The binder covered a long, mostly helical surface in the C-terminal half of an Arc-like DNA binding domain-containing protein from Pseudomonadota. Leucines, isoleucines and other nonpolar side chains lined this surface, with charged and amide groups among them.

Target sequence: MNPIKRRKPEEERREPFKIRLPKRLCEEIRKKAQAANNMKQSHYVEYVLTNAAHPDPSRMLAIDALKKINHDQARLGNLLNSAMTDPDIKSRLNDLEQLFGEIRDTQQTLKAKVLAL

Starting binder, a 94-residue minibinder: GRRRRRDDDDDDAILFAPPSEARRWLLRQIQRQLQQWWKVVGKFLKKIIKELEKLIKRADDETKRQLRRLIRQMRELEYDGDELTDEIRRLLLA

Predicted starting complex, target first:
């Protein structure tokens, strides 16, 4: 006497949007809905899902490229300052070549991401 | 105590903004970074190129080749930056 009803499709699900979340996520939704002008939690979740609030991968890659350029700008500034105060600039030539190469590679990556926007 | 709302809010805003607004914001941030980059670095590049050209006069052949390669890289970087700035301007006007 084995149950046969398990093989039927789940077409009979009547309660859409009935979900269970970890307690931590429920608390986070409550806080963010409250910060969003006391929005109801169900409306906050609907808004997030409806607007596809997930990060666009190309946006994240562009942000990462911006962080790399900003970091390399600081490295280049330090290296240039050191070269301007060091009377033996010849000992710095390999470091400068490597740094400019890295910055050019990062710029070309950023250009590709800009064109993909 | 200090607050970190501005930095966190700006990052969150870009992730949740409509696609056209997020694209415009990203392009403006990239434009700002490039402008700040060339405001600071352009002065040093000119000074360093002048010093490297002085060194070429006294350098051996291997060092001359390295110095010329470095100067070419620095000029190519400026040209590529100008080209990217022009592309960003076109995208912001569209």
């Amino acid at each position: 006497m084995n149950p046969i009803k398990r093989r039927k499709p789940e077409e009979e699900r009547r309660e859409p949007f009935k979900i269970r979340l970890p307690k931590r996520l429920c608390e986070e939704i409550r806080k963010k809905a409250q910060a969003a002008n006391n929005m109801k939690q169900s409306h906050y979740v609907e808004y997030v899902l409806t607007n596809a609030a997930h990060p666009d991968p190309s946006r994240m890659l562009a942000i990462d490229a911006l962080k790399k350029i900003n970091h390399d700008q600081a490295r280049l500034g330090n290296l240039l300052n050191s070269a301007m105060t060091d009377p033996d600039i010849k000992s710095r030539l390999n470091d400068l070549e490597q740094l400019f190469g890295e910055i050019r590679d990062t710029q070309q990556t950023l250009k590709a991401k800009v064109l993909a926007l | 105590g200090r607050r970190r709302r501005r930095d966190d809010d700006d990052d969150d805003a870009i992730l949740f903004a409509p696609p056209s607004e997020a694209r415009r914001w990203l392009l403006r941030q990239i434009q700002r970074q490039l402008q700040q980059w060339w405001k600071v670095v352009g002065k040093f590049l000119k000074k360093i190129i002048k010093e490297l050209e002085k060194l070429i006069k006294r350098a051996d052949d291997e060092t001359k080749r390295q110095l010329r390669r470095l100067i070419r890289q620095m000029r190519e970087l400026e040209y590529d930056g100008d080209e990217l700035t022009d592309e960003i301007r076109r995208l912001l006007l569209a």

All structures and binding outcomes described here were computed, and none was measured. The binder's first helix lay near target P55, R59 and M60, while its second and third ran along the target's helices. Each candidate was made from the current lead, initially the starting binder, and compared with it.

In predicted binding, L15V/R69M was a step backward. Binder L15, in the first helix, had rested against target P55 and M60, and binder R69, in the third, had formed a salt bridge with target E97. Valine has less reach and methionine has no charge, so either could have been responsible. The candidate could not be placed reliably on the target.

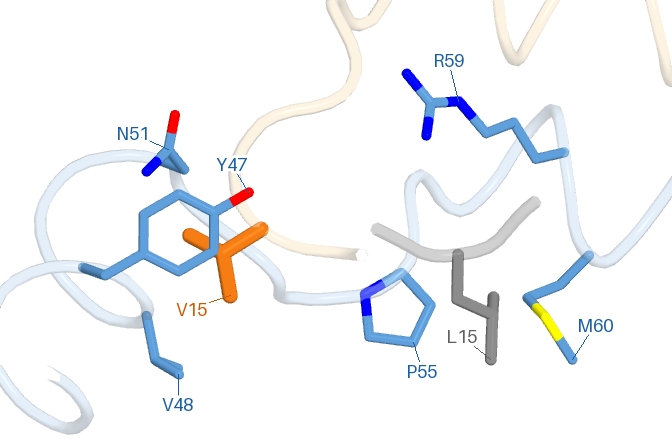
L15V on the earlier pose near target P55, R59 and M60, with the old side chain gray, the new one orange and target residues blue. Dashes in these pictures mark polar contacts in a single prediction; the text counts only contacts that most of the models share.

With L91R, near the end of the third helix, predicted affinity rose. The leucine had only grazed target V114, whereas arginine lay against V114 and L115 and hydrogen-bonded to the V114 backbone. Its long stem and polar tip probably suited the target's helix end, where nonpolar side chains adjoin available carbonyls. Although a salt bridge from binder E76 to target R104 was lost, this candidate became the current lead.

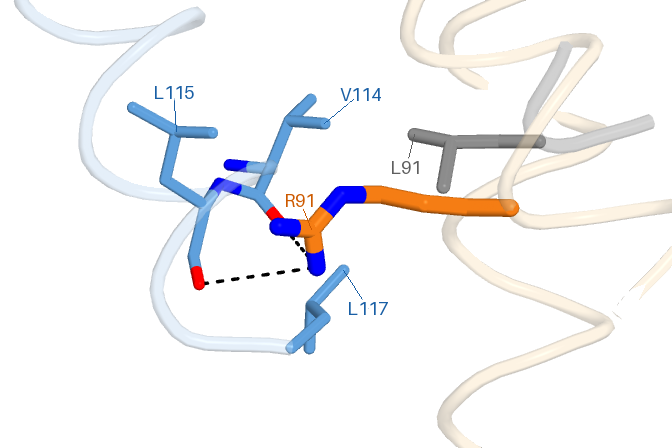
L91R with target V114, L115 and L117.

The Q66D/I88F candidate was predicted to bind far less strongly than the current lead. In the third helix, binder Q66 had contacted target L93, and binder I88 had contacted target V114. No reliable pose emerged. Aspartate may have brought an unfavorable charge near target L93 and E97, or phenylalanine may have been too bulky beside V114.

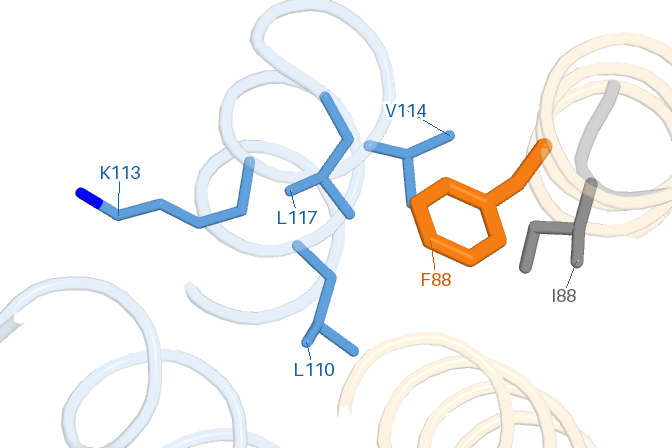
I88F on the earlier pose with target L110, K113, V114 and L117.

Q33D/I48L, both in the second helix, was neither a gain nor a loss in computed binding. Binder Q33 had touched target L66 and hydrogen-bonded to target N70, while the shorter aspartate scarcely reached N70. At binder position 48, leucine exchanged contact with target L80 for M84 and F100. Losses and gains may have offset each other, and the candidate was not retained.

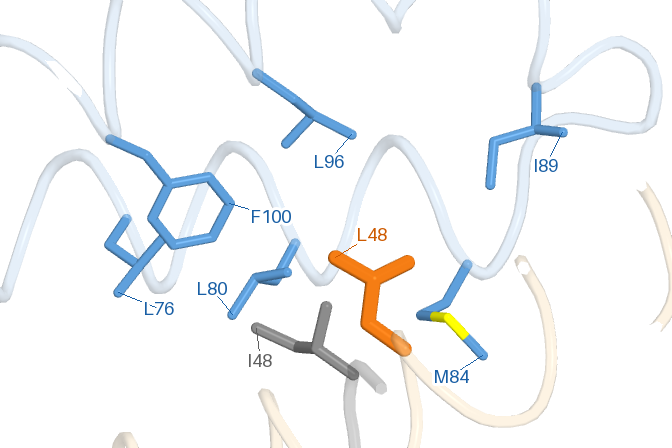
I48L with target L80, M84 and F100.

When F44L was introduced alone in the second helix, predicted affinity held steady. The phenylalanine had only brushed target G77 and L80, and leucine settled against L80. The ring therefore seemed dispensable, but the closer contact brought no clear benefit, and the current lead stayed in place.

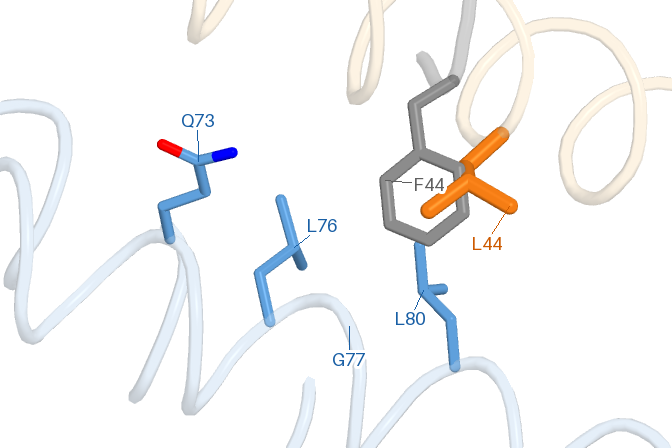
F44L with target G77 and L80.

The Q33D/F44L candidate was modelled as binding more strongly than the current lead. Binder D33 rested against target N70, giving up the glutamine's hydrogen bond and its contact with target L66. Binder L44 reached target L80 and N81, and binder W37 gained a hydrogen bond to the backbone of target Q73. Each substitution had already appeared in a neutral candidate, so the gain may have depended on the two smaller side chains together letting the second helix seat differently. Both were carried forward.

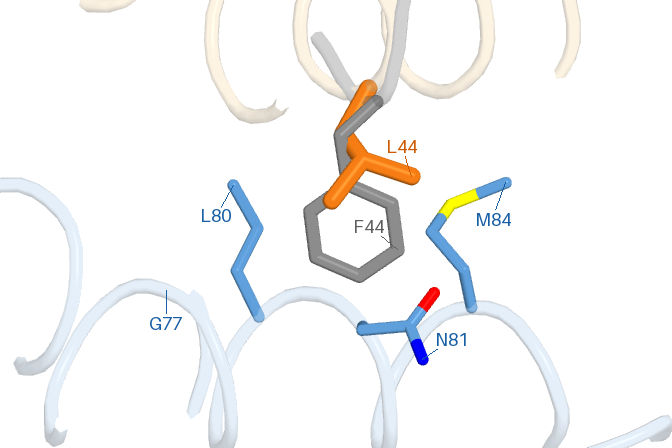
F44L with target L80, N81 and M84, the old binder laid onto the new pose.

For predicted binding, F16I/L26V was a setback. Binder F16, in the first helix, had lain against target P55, but isoleucine only skimmed target Y44. In the second helix, valine at position 26 contacted target R59 instead of L117. The pose shifted, and the hydrogen bond from binder W37 disappeared. Either smaller side chain could have loosened this end of the interface.

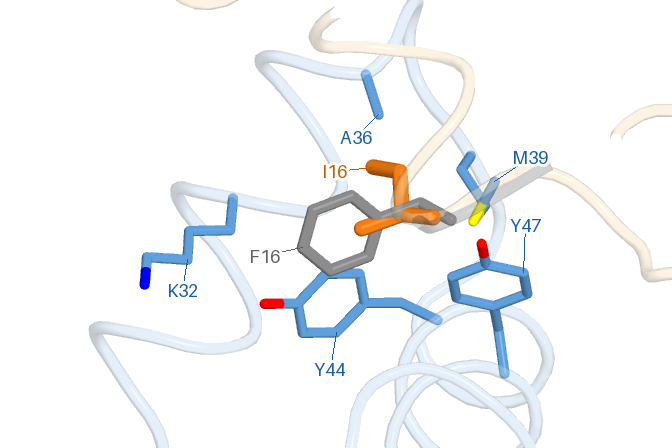
F16I near target Y44 and Y47, the old binder laid onto the new pose.

L45F/I48L altered the second helix, and computed affinity increased. Binder L45 had touched target F100, whereas phenylalanine spanned both F100 and L80. Leucine at binder position 48 kept target M84 and traded L80 for I89 and L96. The pair appeared to fill this nonpolar patch more completely, although neither was tested alone. Binder W38 also gained a hydrogen bond to target Q107, and the candidate became the current lead.

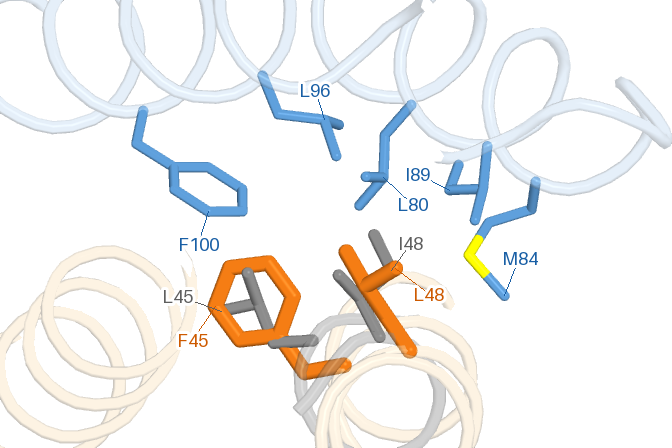
L45F and I48L with target L80, M84, I89, L96 and F100.

The V41S/L77A candidate was expected to bind much more weakly than the current lead. Binder position 41, in the second helix, made only marginal contact as either valine or serine. In the third helix, binder L77 had covered target F100, I103 and R104. Alanine kept only R104 of these, while adding a backbone hydrogen bond to target Q107. The lost nonpolar packing was the likelier cause, though serine may have contributed.

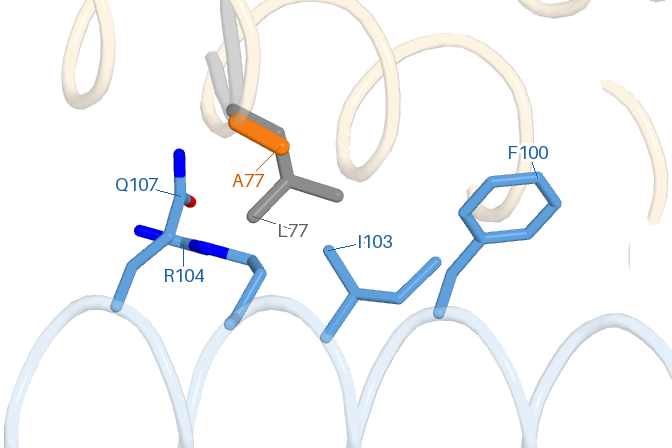
L77A with target F100, I103, R104 and Q107.

In terms of predicted binding, K47E was level with the current lead. Lysine and glutamate at this second-helix position each made only glancing contact with target M84. Reversing the charge probably mattered little because neither had a charged partner on the target. The lysine was kept.

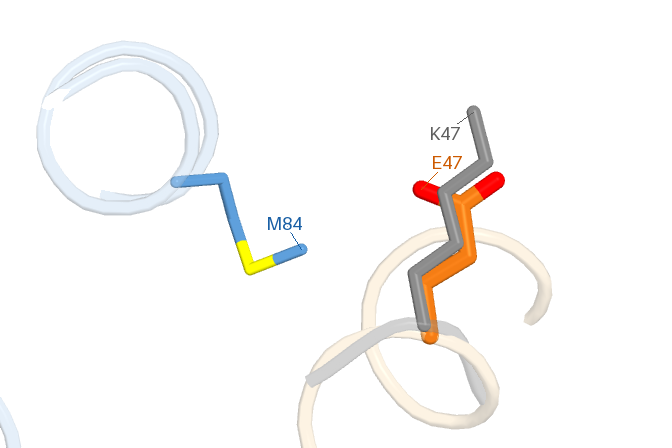
K47E with target M84.

With F45I/L48A, predicted affinity fell sharply. Isoleucine at binder position 45 kept target F100 but lost L80. Alanine at position 48 gave up packing against target M84, I89 and L96 and merely brushed L80 and M84. The hydrogen bond from binder W38 was also lost. Shrinking both side chains presumably left the nonpolar patch underfilled.

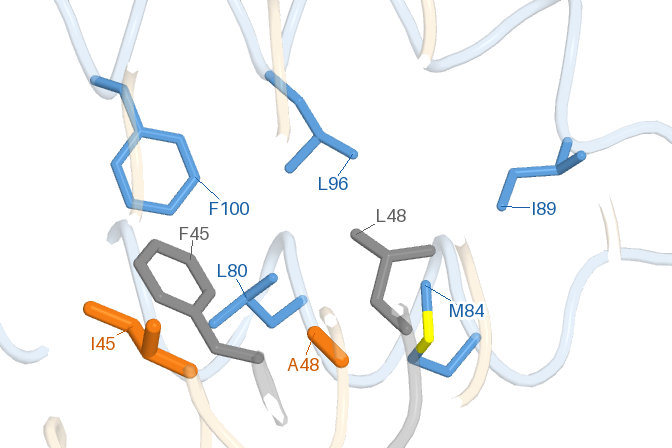
F45I and L48A with target L80, M84, I89, L96 and F100.

The L26K candidate was predicted to bind far less tightly than the current lead. Binder L26 had rested against target L117, but lysine found no stable partner. The pose shifted, and binder I14 and L15 lost their backbone hydrogen bonds to target R59. Together with the earlier candidate carrying valine here, this suggested that a nonpolar side chain of leucine's reach helped anchor this end.

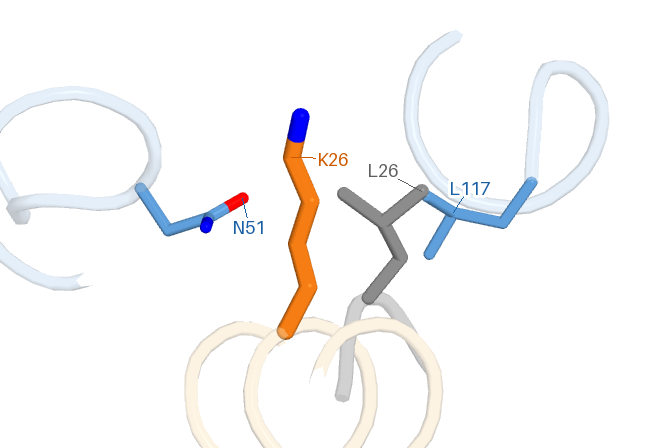
L26K with target N51 and L117, the old binder laid onto the new pose.

W38T/E87Y was a large step backward in computed binding. Binder W38, in the second helix, had hydrogen-bonded to target Q107, and binder E87, in the third, had lain against target L115. Threonine would probably be too short to replace the indole, while tyrosine added a bulky ring with a polar tip. The modelled pose was too uncertain to show which mattered.

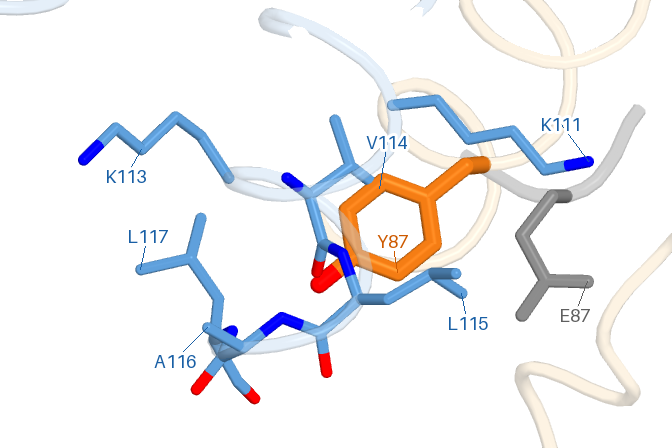
E87Y on the earlier pose with target K111, V114 and L115.

When the binder carried L44M/E87F, its predicted affinity rose. Methionine at position 44 kept target L80 and N81 and extended to M84. Phenylalanine at position 87 covered target V114 as well as L115, replacing a charge beside two nonpolar side chains. Either could have supplied the gain, and both entered the current lead. That a ring was tolerated at 87 suggested that the preceding loss came from W38T or the tyrosine hydroxyl.

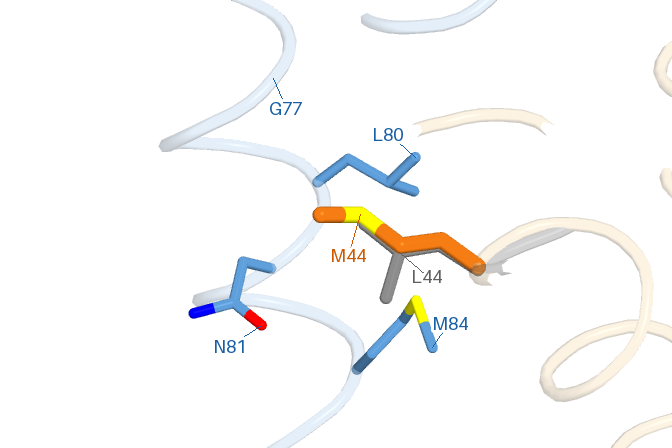
L44M with target L80, N81 and M84.

The L77V candidate was modelled as binding much less strongly than the current lead. Valine kept target I103 and R104 and gained a backbone hydrogen bond to target Q107, but it no longer reached F100. Alanine had lost that same contact, which pointed to leucine's length as important. Valine's weaker preference for helices may have added to the cost.

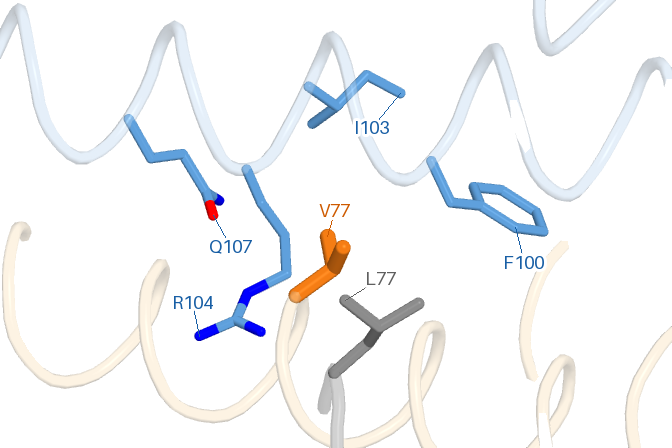
L77V with target F100, I103, R104 and Q107.

In predicted binding, W37A/M74V fell well behind the current lead. Binder W37 had packed against target Q73 and I103 and hydrogen-bonded to the Q73 backbone, while alanine only skimmed the surface. Valine at binder position 74, in the third helix, preserved methionine's contact with target F100. The pose shifted, and binder I14 and L15 lost their hydrogen bonds to target R59. Removing the indole seemed the likelier cause, though it was not tested alone.

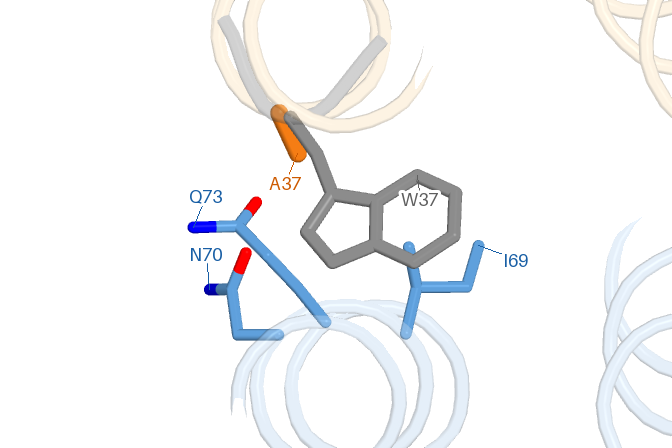
W37A with target I69, N70 and Q73, the old binder laid onto the new pose.

With D33R, computed affinity declined. In the current lead, binder D33 both packed against and hydrogen-bonded to target N70. Arginine kept only the hydrogen bond, and binder W37 lost its bond to the target Q73 backbone. The long, positive side chain may have disturbed the seating of the second helix, and the aspartate was retained.

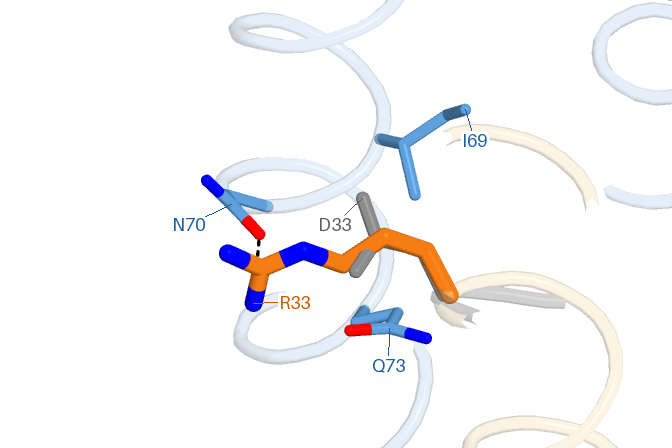
D33R with target I69, N70 and Q73.

The best design overall was therefore the L44M/E87F candidate, which differed from the start by Q33D/F44M/L45F/I48L/E87F/L91R. It was predicted to bind far more strongly than the starting binder, and its interface was modelled with confidence.

Final binder sequence: GRRRRRDDDDDDAILFAPPSEARRWLLRQIQRDLQQWWKVVGKMFKKLIKELEKLIKRADDETKRQLRRLIRQMRELEYDGDELTDFIRRRLLA

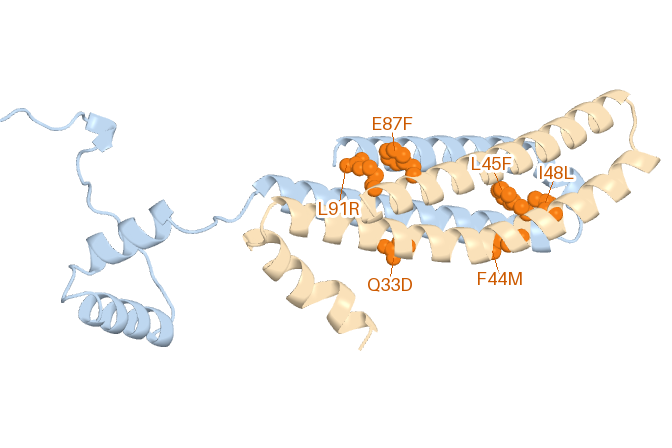
The final complex, with the target pale blue, the binder pale orange and side chains that differ from the start as orange spheres.

The predictions favored ample nonpolar side chains along this target. Binder M44, F45 and L48 covered the patch formed by target L80, M84, L96 and F100, while leucine at binder position 77 spanned target F100, I103 and R104. Near the target's C-terminus, the preferred binder residues were L26 against L117, F87 and I88 against V114, and R91 bonding to the backbone. Polar sites were served by a short aspartate at binder position 33, facing target N70, and by tryptophans at 37 and 38, bonding to target Q73 and Q107. Several of these preferences rested on paired substitutions, as did the case for keeping binder L15, F16, Q66 and R69. Charge at binder position 47 appeared to matter little. The predictions most clearly disfavored lysine at binder position 26, arginine at 33 and a shorter side chain at 77, along with paired changes that removed either tryptophan or shrank positions 45 and 48.